Biochemist: A tryptophan sits in a loop beside an aspartate at the site on our target, the nucleotidyl transferase AbiEii toxin of a type IV toxin-antitoxin system from Actinomycetes.

The target sequence is: MDPLHARLARLGLEAAAKYGFVLAGGYAVQAHGFLERLSDDVDLFTDVGDPTAFAEAVAAVTEAYRIAGLTVEVDRSGDVFARLSVVDEQGRDAKIEMGCDWRSRPPAFLEIGPVLHPDDAVANKVTTLFGRAAPRDYLDVHAALVSGRYSPDRLLELAAEHDDGFDQGYFAQALEAVDRWPDREYEVYGIGKEQIEAMRQGLRAWAAEILRGGGTR

The starting minibinder is: MPKLNDPGYPSLESIRREYRQVKFRAKELAQEGNEAGASRILQRFLFRFEREYPDIELEDLDI

The predicted pose of the binder on its target:
């Protein structure tokens, strides 16, 4: 984990502890040992759906960073999502995303602090690919697929649990879109052409299996 | 840095349709006595919307 990102995660989790925030997103997937990749953001999620409590948590994290000597800008703030831009004492910059999102399991407590349960972390990655399909979403979902910890059917089951609008046919189409991004979009995360091709083949094969299962009738 | 027209990025009309579907499903869940499920799917949609579509106001989805 990048040392600045680790500092921000620890400070943020401490400041927002009473609001139920946990480390989520790419660093949660990394903390559970699924994949080592370059991550752009620190993601802190809560499952407490009160917009007033969410706003209080954003303010508490912002204040904790400023007290620690960091320059903080609130780029965006809504009822269930906020983005902070942080600059440290050496001029290094980072982004913090805070969100309110449902979880099905209690957090795992790791050395860095509370972290989203691995089932919830992978479910969020599958549903994010389903809804967004950005290059890093393919990397994260492929890492879950090849981890040996989740069967393909289990990943679909977890996604459907987390997103009532989840549809396996549309998800298969999102998997096939892995081919629409050029290699350079994946290479920025520190993986080589052989790994990219293995990912494309694995995700295409999964898409074909989903569509074949739906067509067996 | 707009993501509209990127491969796999939903159109505005797609997002509007999804919002209407989520609201309808939330009402069904509430009518079945599942208020937590209704709140969950609305919260999940709002989180994704606020994160992914910075240039679109929620009011612009209500038609």
């Amino acid at each position: 984990m990048d040392p600045l990102h680790a500092r921000l995660a620890r400070l943020g989790l401490e400041a927002a502890a009473k609001y139920g925030f946990v480390l989520a997103g790419g660093y949660a997937v990394q903390a559970h040992g699924f994949l080592e990749r370059l991550s752009d953001d620190v993601d802190l999620f809560t499952d407490v759906g009160d917009p007033t409590a969410f706003a209080e948590a954003v303010a508490a994290v912002t204040e904790a960073y400023r007290i620690a000597g960091l320059t903080v800008e609130v780029d965006r703030s809504g009822d269930v999502f906020a983005r902070l831009s942080v600059v440290d004492e050496q001029g290094r910059d980072a982004k913090i995303e805070m969100g309110c999102d449902w979880r099905s399991r209690p957090p795992a407590f790791l050395e860095i602090g509370p972290v989203l349960h691995p089932d919830d972390a992978v479910a969020n990655k599958v549903t994010t690919l389903f809804g967004r399909a950005a290059p890093r979403d393919y990397l994260d979902v492929h890492a879950a697929l090849v981890s040996g910890r989740y069967s393909p059917d289990r990943l679909l089951e977890l996604a459907a649990e987390h997103d009532d609008g989840f549809d396996q046919g549309y998800f298969a189409q999102a998997l096939e879109a892995v081919d629409r991004w050029p290699d350079r979009e994946y290479e920025v995360y520190g993986i080589g052409k052989e790994q990219i091709e293995a990912m494309r083949q694995g995700l295409r094969a999964w898409a074909a299996e989903i569509l074949r299962g739906g067509g067996t009738r | 840095m707009p993501k509209l027209n990127d491969p796999g990025y939903p159109s505005l009309e797609s997002i509007r349709r999804e919002y209407r579907q989520v609201k309808f499903r939330a009402k069904e869940l509430a009518q079945e006595g599942n208020e937590a499920g209704a709140s969950r799917i609305l919260q999940r949609f709002l989180f994704r919307f606020e994160r992914e579509y910075p240039d679109i106001e929620l009011e612009d989805l209500d038609i």

Structural biologist: Structures and outcomes here all come from prediction, with nothing measured. The starting binder has no reliably placed pose. Each step modifies the incumbent, the best design so far, and is compared with it.

Biochemist: What does Q43->V do in the binder's second helix?

Structural biologist: It ranks about level, so the start stays. Neither glutamine nor the smaller, nonpolar valine yields a dependable pose to interpret.

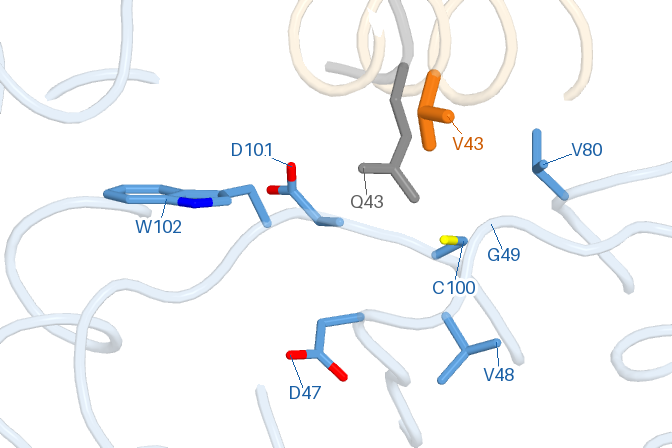
Q43->V, with the old side chain gray, the new one orange, and target residues including G49, V80 and C100 blue. The close-ups each come from a single predicted structure, whose polar contacts are dashed; the text goes by what most predictions agree on, which may be fewer bonds.

Biochemist: And R25->Q in the first helix, with R51->N and E52->D in the second?

Structural biologist: That combination ranks lower and is dropped. It removes two positive charges and shortens an acid, but the placement remains too uncertain to say why that hurts.

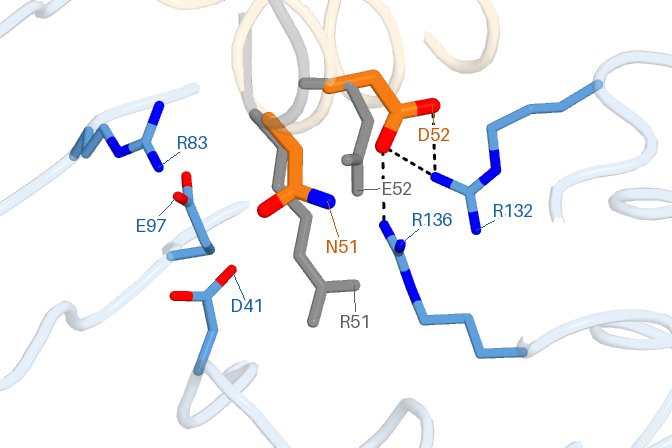
R51->N and E52->D near target E97 and R132, with the old binder laid onto the new pose.

Biochemist: What about E50->W, also in the second helix?

Structural biologist: Lower again, so E50 stays. A bulky aromatic replaces an acid, with no trustworthy contacts to explain the result.

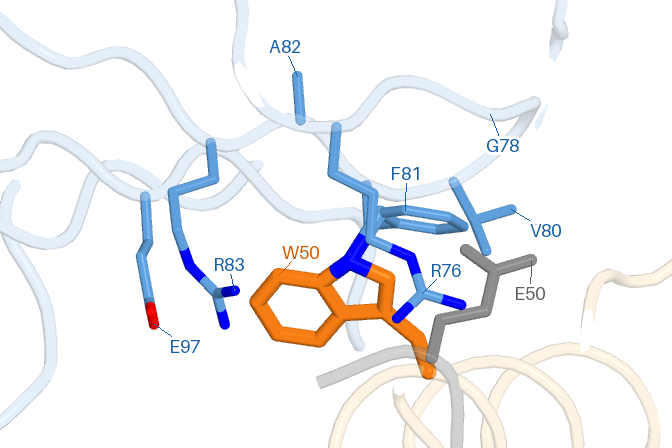
E50->W near target R76, F81 and R83.

Biochemist: How does E18->R fare in the first helix?

Structural biologist: It ranks higher and becomes the incumbent. A credible pose appears, with R18 lying against target F130 and G165 and forming a salt bridge to D163. Glutamate would probably be repelled by that aspartate, whereas arginine offers the opposite charge on a long stalk.

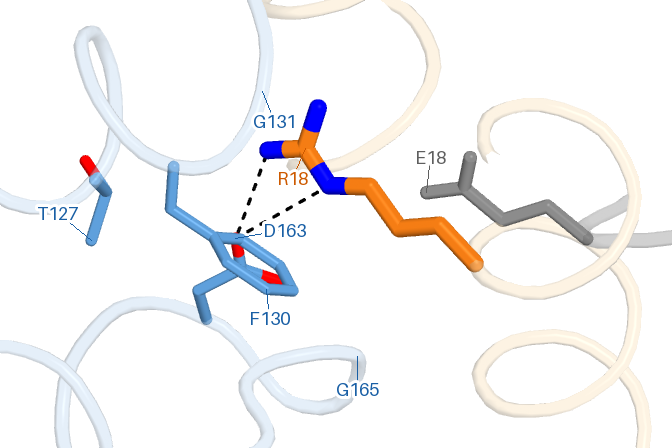
E18->R near target F130, D163 and G165.

Biochemist: And S14->Q, a helical turn earlier?

Structural biologist: This step ranks much higher and is kept. Serine has no consistent partner, while glutamine reaches target Y170, plausibly through its extra length. Binder P10 also meets target G131, and binder R17 hydrogen-bonds to the G165 backbone, although binder P2 and Q21 lose some packing.

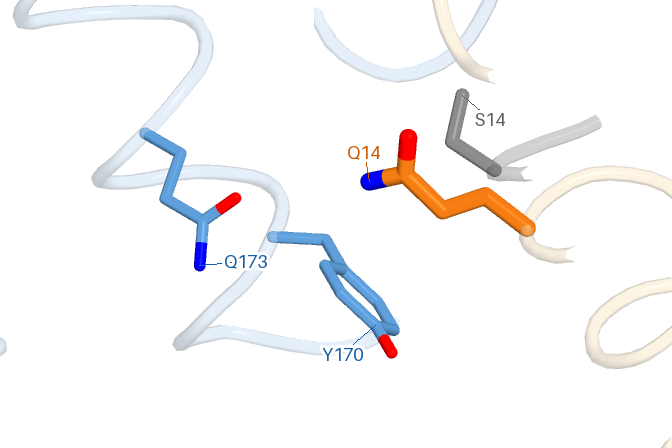
S14->Q near target Y170 and Q173.

Biochemist: What happens with R17->N and R44->Q in the helices, plus Y53->S in a loop?

Structural biologist: The ranking hardly moves, so the incumbent stays. N17 still meets target Y170 but loses the bond to G165. Q44 trades a salt bridge with target D164 for hydrogen bonds to D101 and the H162 backbone, and S53 lets go of target G131. Gains elsewhere, including a bridge from binder R48 to target D163, may offset the losses.

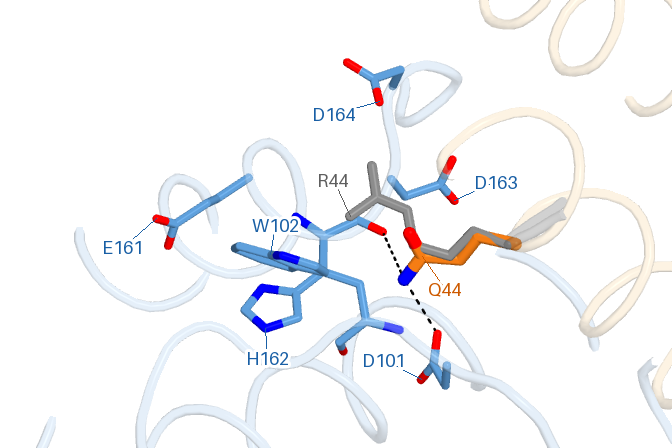
R44->Q near target D101, W102, H162 and D164.

Biochemist: What about R17->Q alone?

Structural biologist: It ranks far lower and is discarded. Arginine contacts target G165 and Y170, whereas with glutamine the whole pose becomes uncertain. Since asparagine is tolerated in the previous combination, losing arginine doesn't fully explain this.

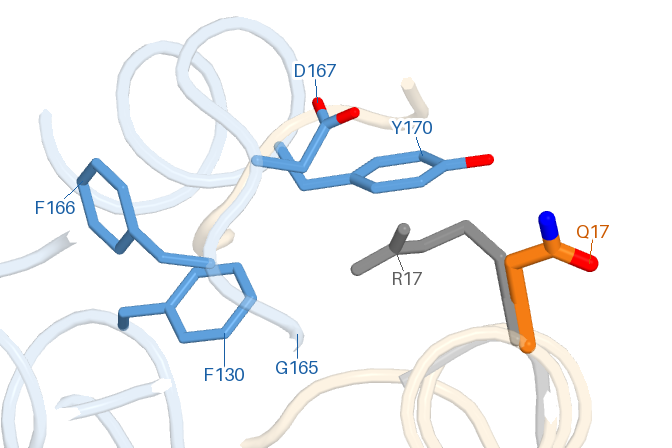
R17->Q near target G165, D167 and Y170, with the variant laid onto the earlier design's pose.

Biochemist: And P7->H in the opening loop, with I41->F and Q43->N in the second helix?

Structural biologist: Much lower, so none is kept. The binder adopts another pose. H7 hydrogen-bonds to target R184, where proline rests on R180 and W181. Position 41 moves from target D164 to D163 and G165, and N43 loses target G49 and V80. No single replacement can be blamed.

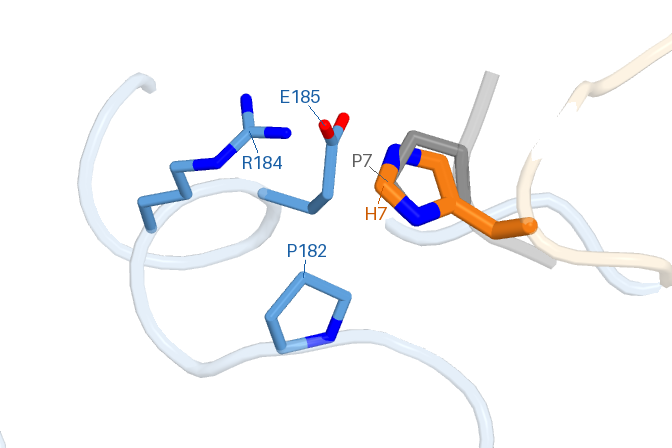
P7->H near target P182, R184 and E185, with the old binder laid onto the new pose.

Biochemist: What does E52->K do at the end of the second helix?

Structural biologist: The design ranks far lower, and E52 remains. Glutamate sits against target G131, but lysine leaves no reliable pose. Repulsion from nearby target R132 is a plausible cause.

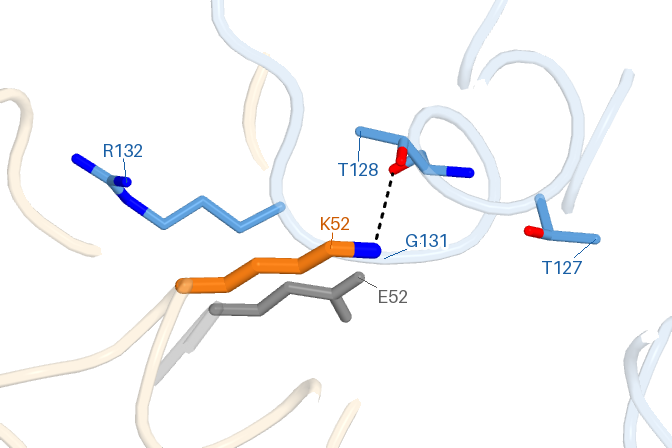
E52->K near target G131 and R132.

Biochemist: How about R18->N?

Structural biologist: That also ranks far lower, so arginine stays. Asparagine still touches target F130 and G165 but cannot form the salt bridge to D163. New bridges elsewhere, including binder R17 to target D167, apparently don't compensate.

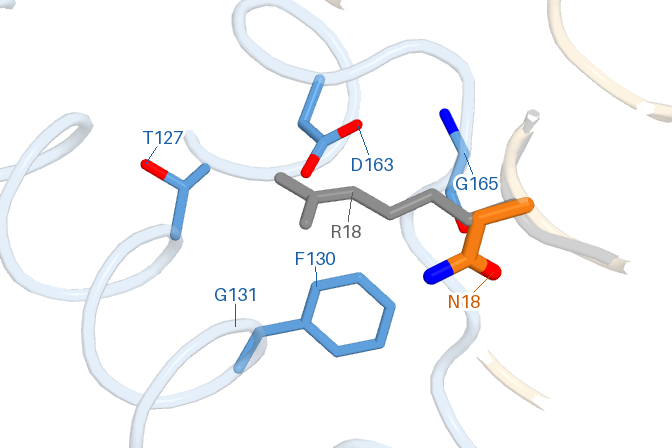
R18->N near target F130, D163 and G165.

Biochemist: And Q21->K in the first helix?

Structural biologist: It ranks higher and carries forward. Glutamine only grazes target D164 and G165. Lysine lies along G165, hydrogen-bonds to the F166 backbone and pairs with D167. A flexible cation seems to suit this acidic loop, even though binder R17, R40 and R48 give up some contacts.

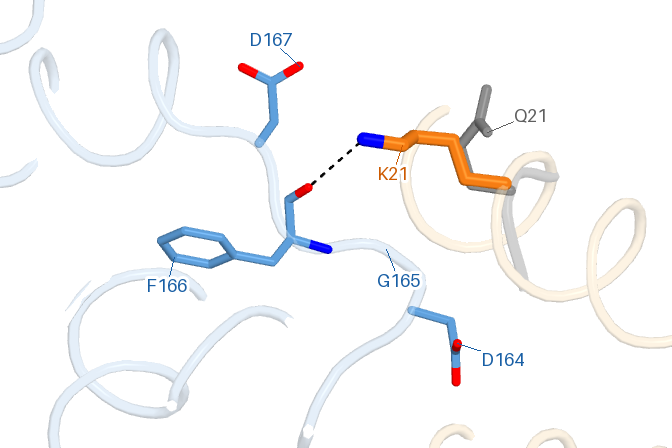
Q21->K near target G165, F166 and D167.

Biochemist: What follows from K21->L, with L46->F and E52->G in the second helix?

Structural biologist: Together they rank much lower and are dropped. Leucine keeps target G165 but loses lysine's polar bonds. F46 only brushes target V80, which L46 sits against, and G52 exchanges packing at target G131 and R132 for a backbone hydrogen bond to R132. Glycine may also loosen the helix, but these effects aren't separable.

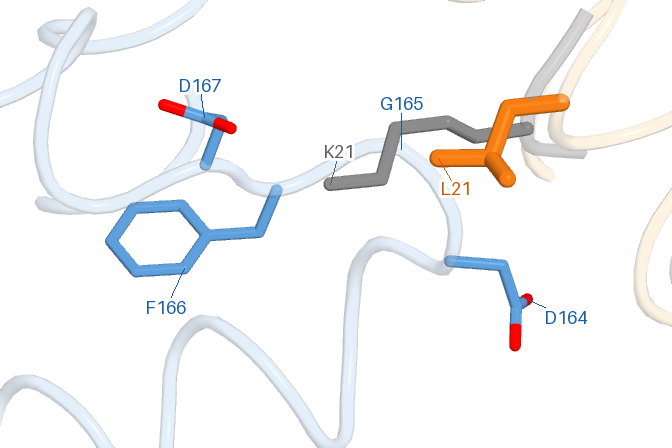
K21->L near target G165, F166 and D167.

Biochemist: What about P2->R in the opening loop?

Structural biologist: It roughly ties, and proline stays. Contact with target A134 gives way to hydrogen bonds with the R132 and A133 backbone, apparently an even trade.

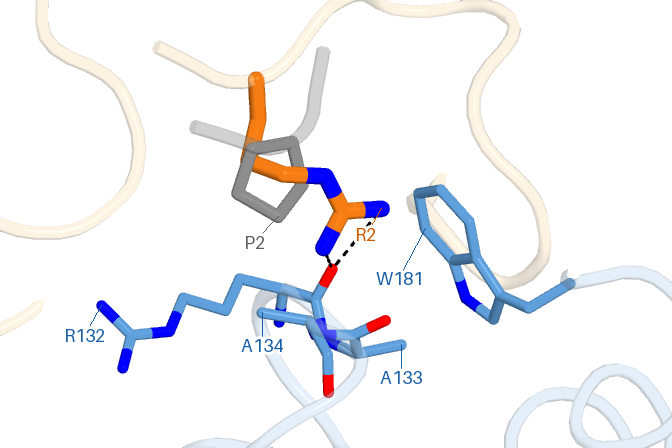
P2->R near target R132, A133 and A134.

Biochemist: And D6->E in that loop, alongside R25->M and L46->K?

Structural biologist: This set ranks far lower than the incumbent, which stays. E6 loses most of aspartate's contact with target W181. M25 still meets target D164, though without a positive charge, and K46 keeps target V80 while adding a salt bridge to D79. The contacts don't explain so large a fall.

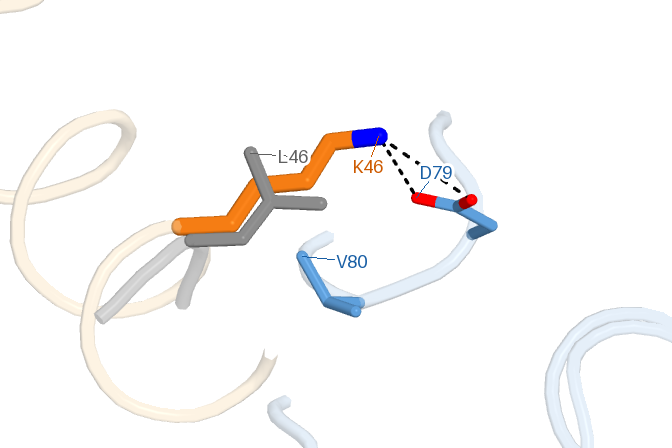
L46->K near target D79 and V80.

Biochemist: How do K21->A, I41->L and Q43->A fare?

Structural biologist: They rank lower and are set aside. A21 cannot make lysine's bonds to target F166 and D167. A43 loses target G49 and scarcely reaches V80, while L41 preserves contact with target D164. Either shortened side chain could contribute.

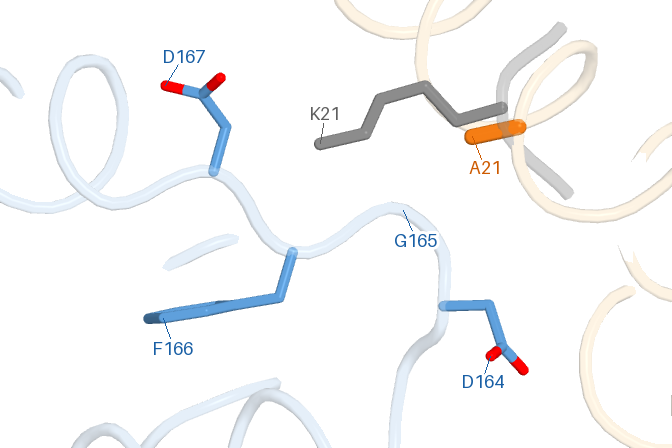
K21->A near target D164, G165 and D167.

Biochemist: What does R18->H do?

Structural biologist: It ranks far lower, leaving R18 in place. Histidine retains target F130 and G165 and hydrogen-bonds to D163, but the salt bridge is gone. It is shorter and mostly neutral, so, like asparagine, it suggests that reach and positive charge matter here.

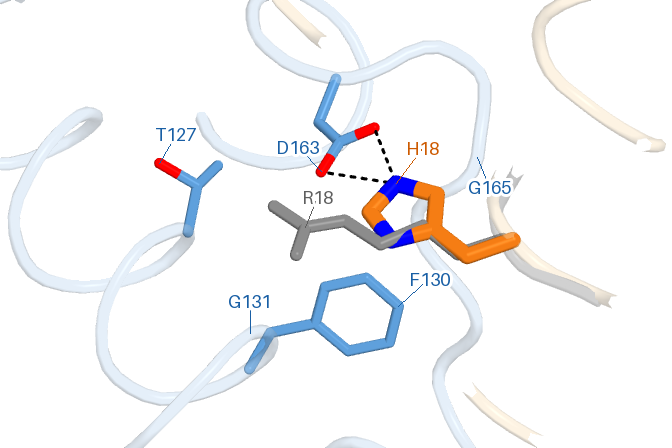
R18->H near target F130, D163 and G165.

Biochemist: And N5->G and Y53->H in the loops, with Q43->I?

Structural biologist: This step ranks higher, and all three are kept. Isoleucine gives up glutamine's hydrogen bond to the target G49 backbone but nestles against G49, V80 and now C100, a patch that plausibly suits a nonpolar branch. G5 skims target R180, where asparagine has no lasting contact, and H53 keeps tyrosine's bond to the target G131 backbone with less packing. The credit belongs to the set.

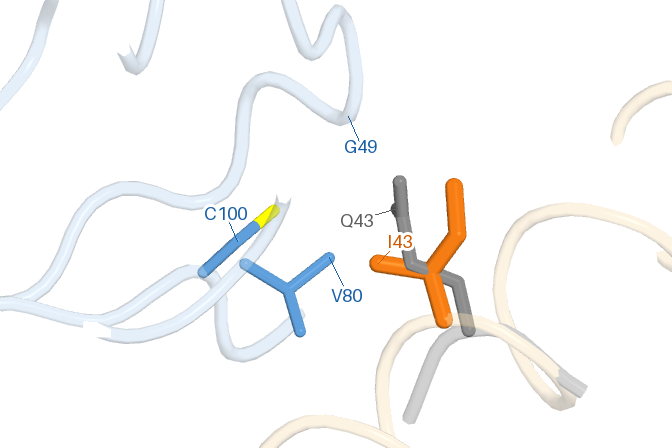
Q43->I near target G49, V80 and C100.

Biochemist: What about R17->L?

Structural biologist: It ranks about the same, so R17 stays. Arginine by now bridges to target D167 and rests on Y170, while leucine merely grazes Y170. Binder K21 regains a bridge to D167 that the incumbent lacks, which may cover the loss.

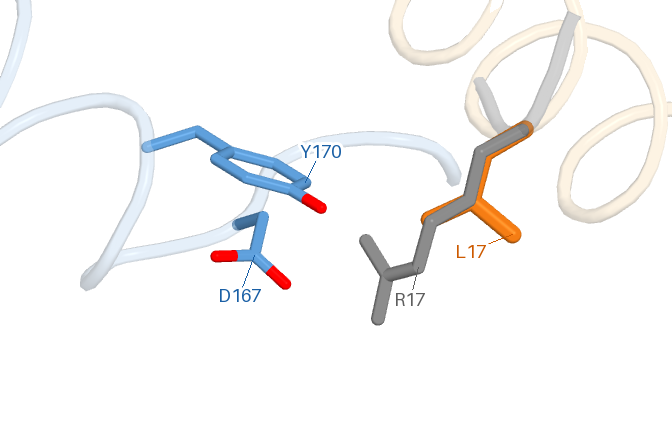
R17->L near target D167 and Y170.

Biochemist: Which design is best overall?

Structural biologist: The one carrying N5->G, S14->Q, E18->R, Q21->K, Q43->I and Y53->H. It ranks far higher than the start and has a confidently predicted interface.

Its sequence is: MPKLGDPGYPSLEQIRRRYRKVKFRAKELAQEGNEAGASRILIRFLFRFEREHPDIELEDLDI

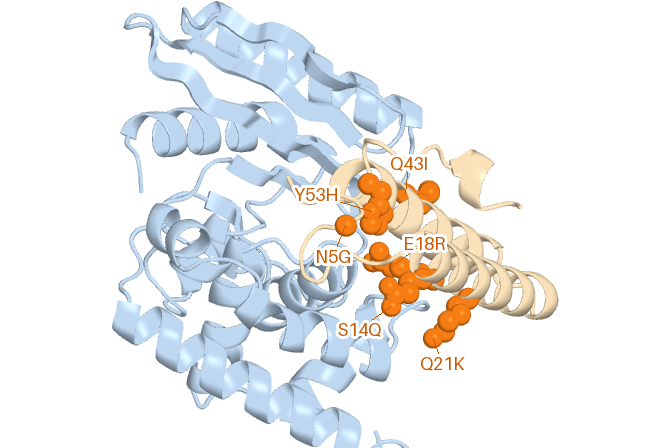
The whole final complex, with the target pale blue, the binder pale orange and side chains that differ from the start as orange spheres.

Biochemist: So what does this target want from a binder?

Structural biologist: The predictions favor long, positive side chains on the first helix, facing the target's acidic loop: arginine at 18 for D163 and lysine at 21 near F166 and D167. They also favor glutamine at 14 against target Y170. Each has support from a single replacement.

On the second helix, modelled contacts suggest nonpolar residues at 43, 46 and 47 around target V80, with binder F47 also reaching F45 and F81. Binder arginines 44, 48 and 51 pair with target acids, although none is varied alone.

Avoid an acid or a shorter, neutral residue at binder position 18, lysine at 52, and glutamine at 17, even though leucine is tolerated there. Added salt bridges alone don't guarantee stronger predicted binding.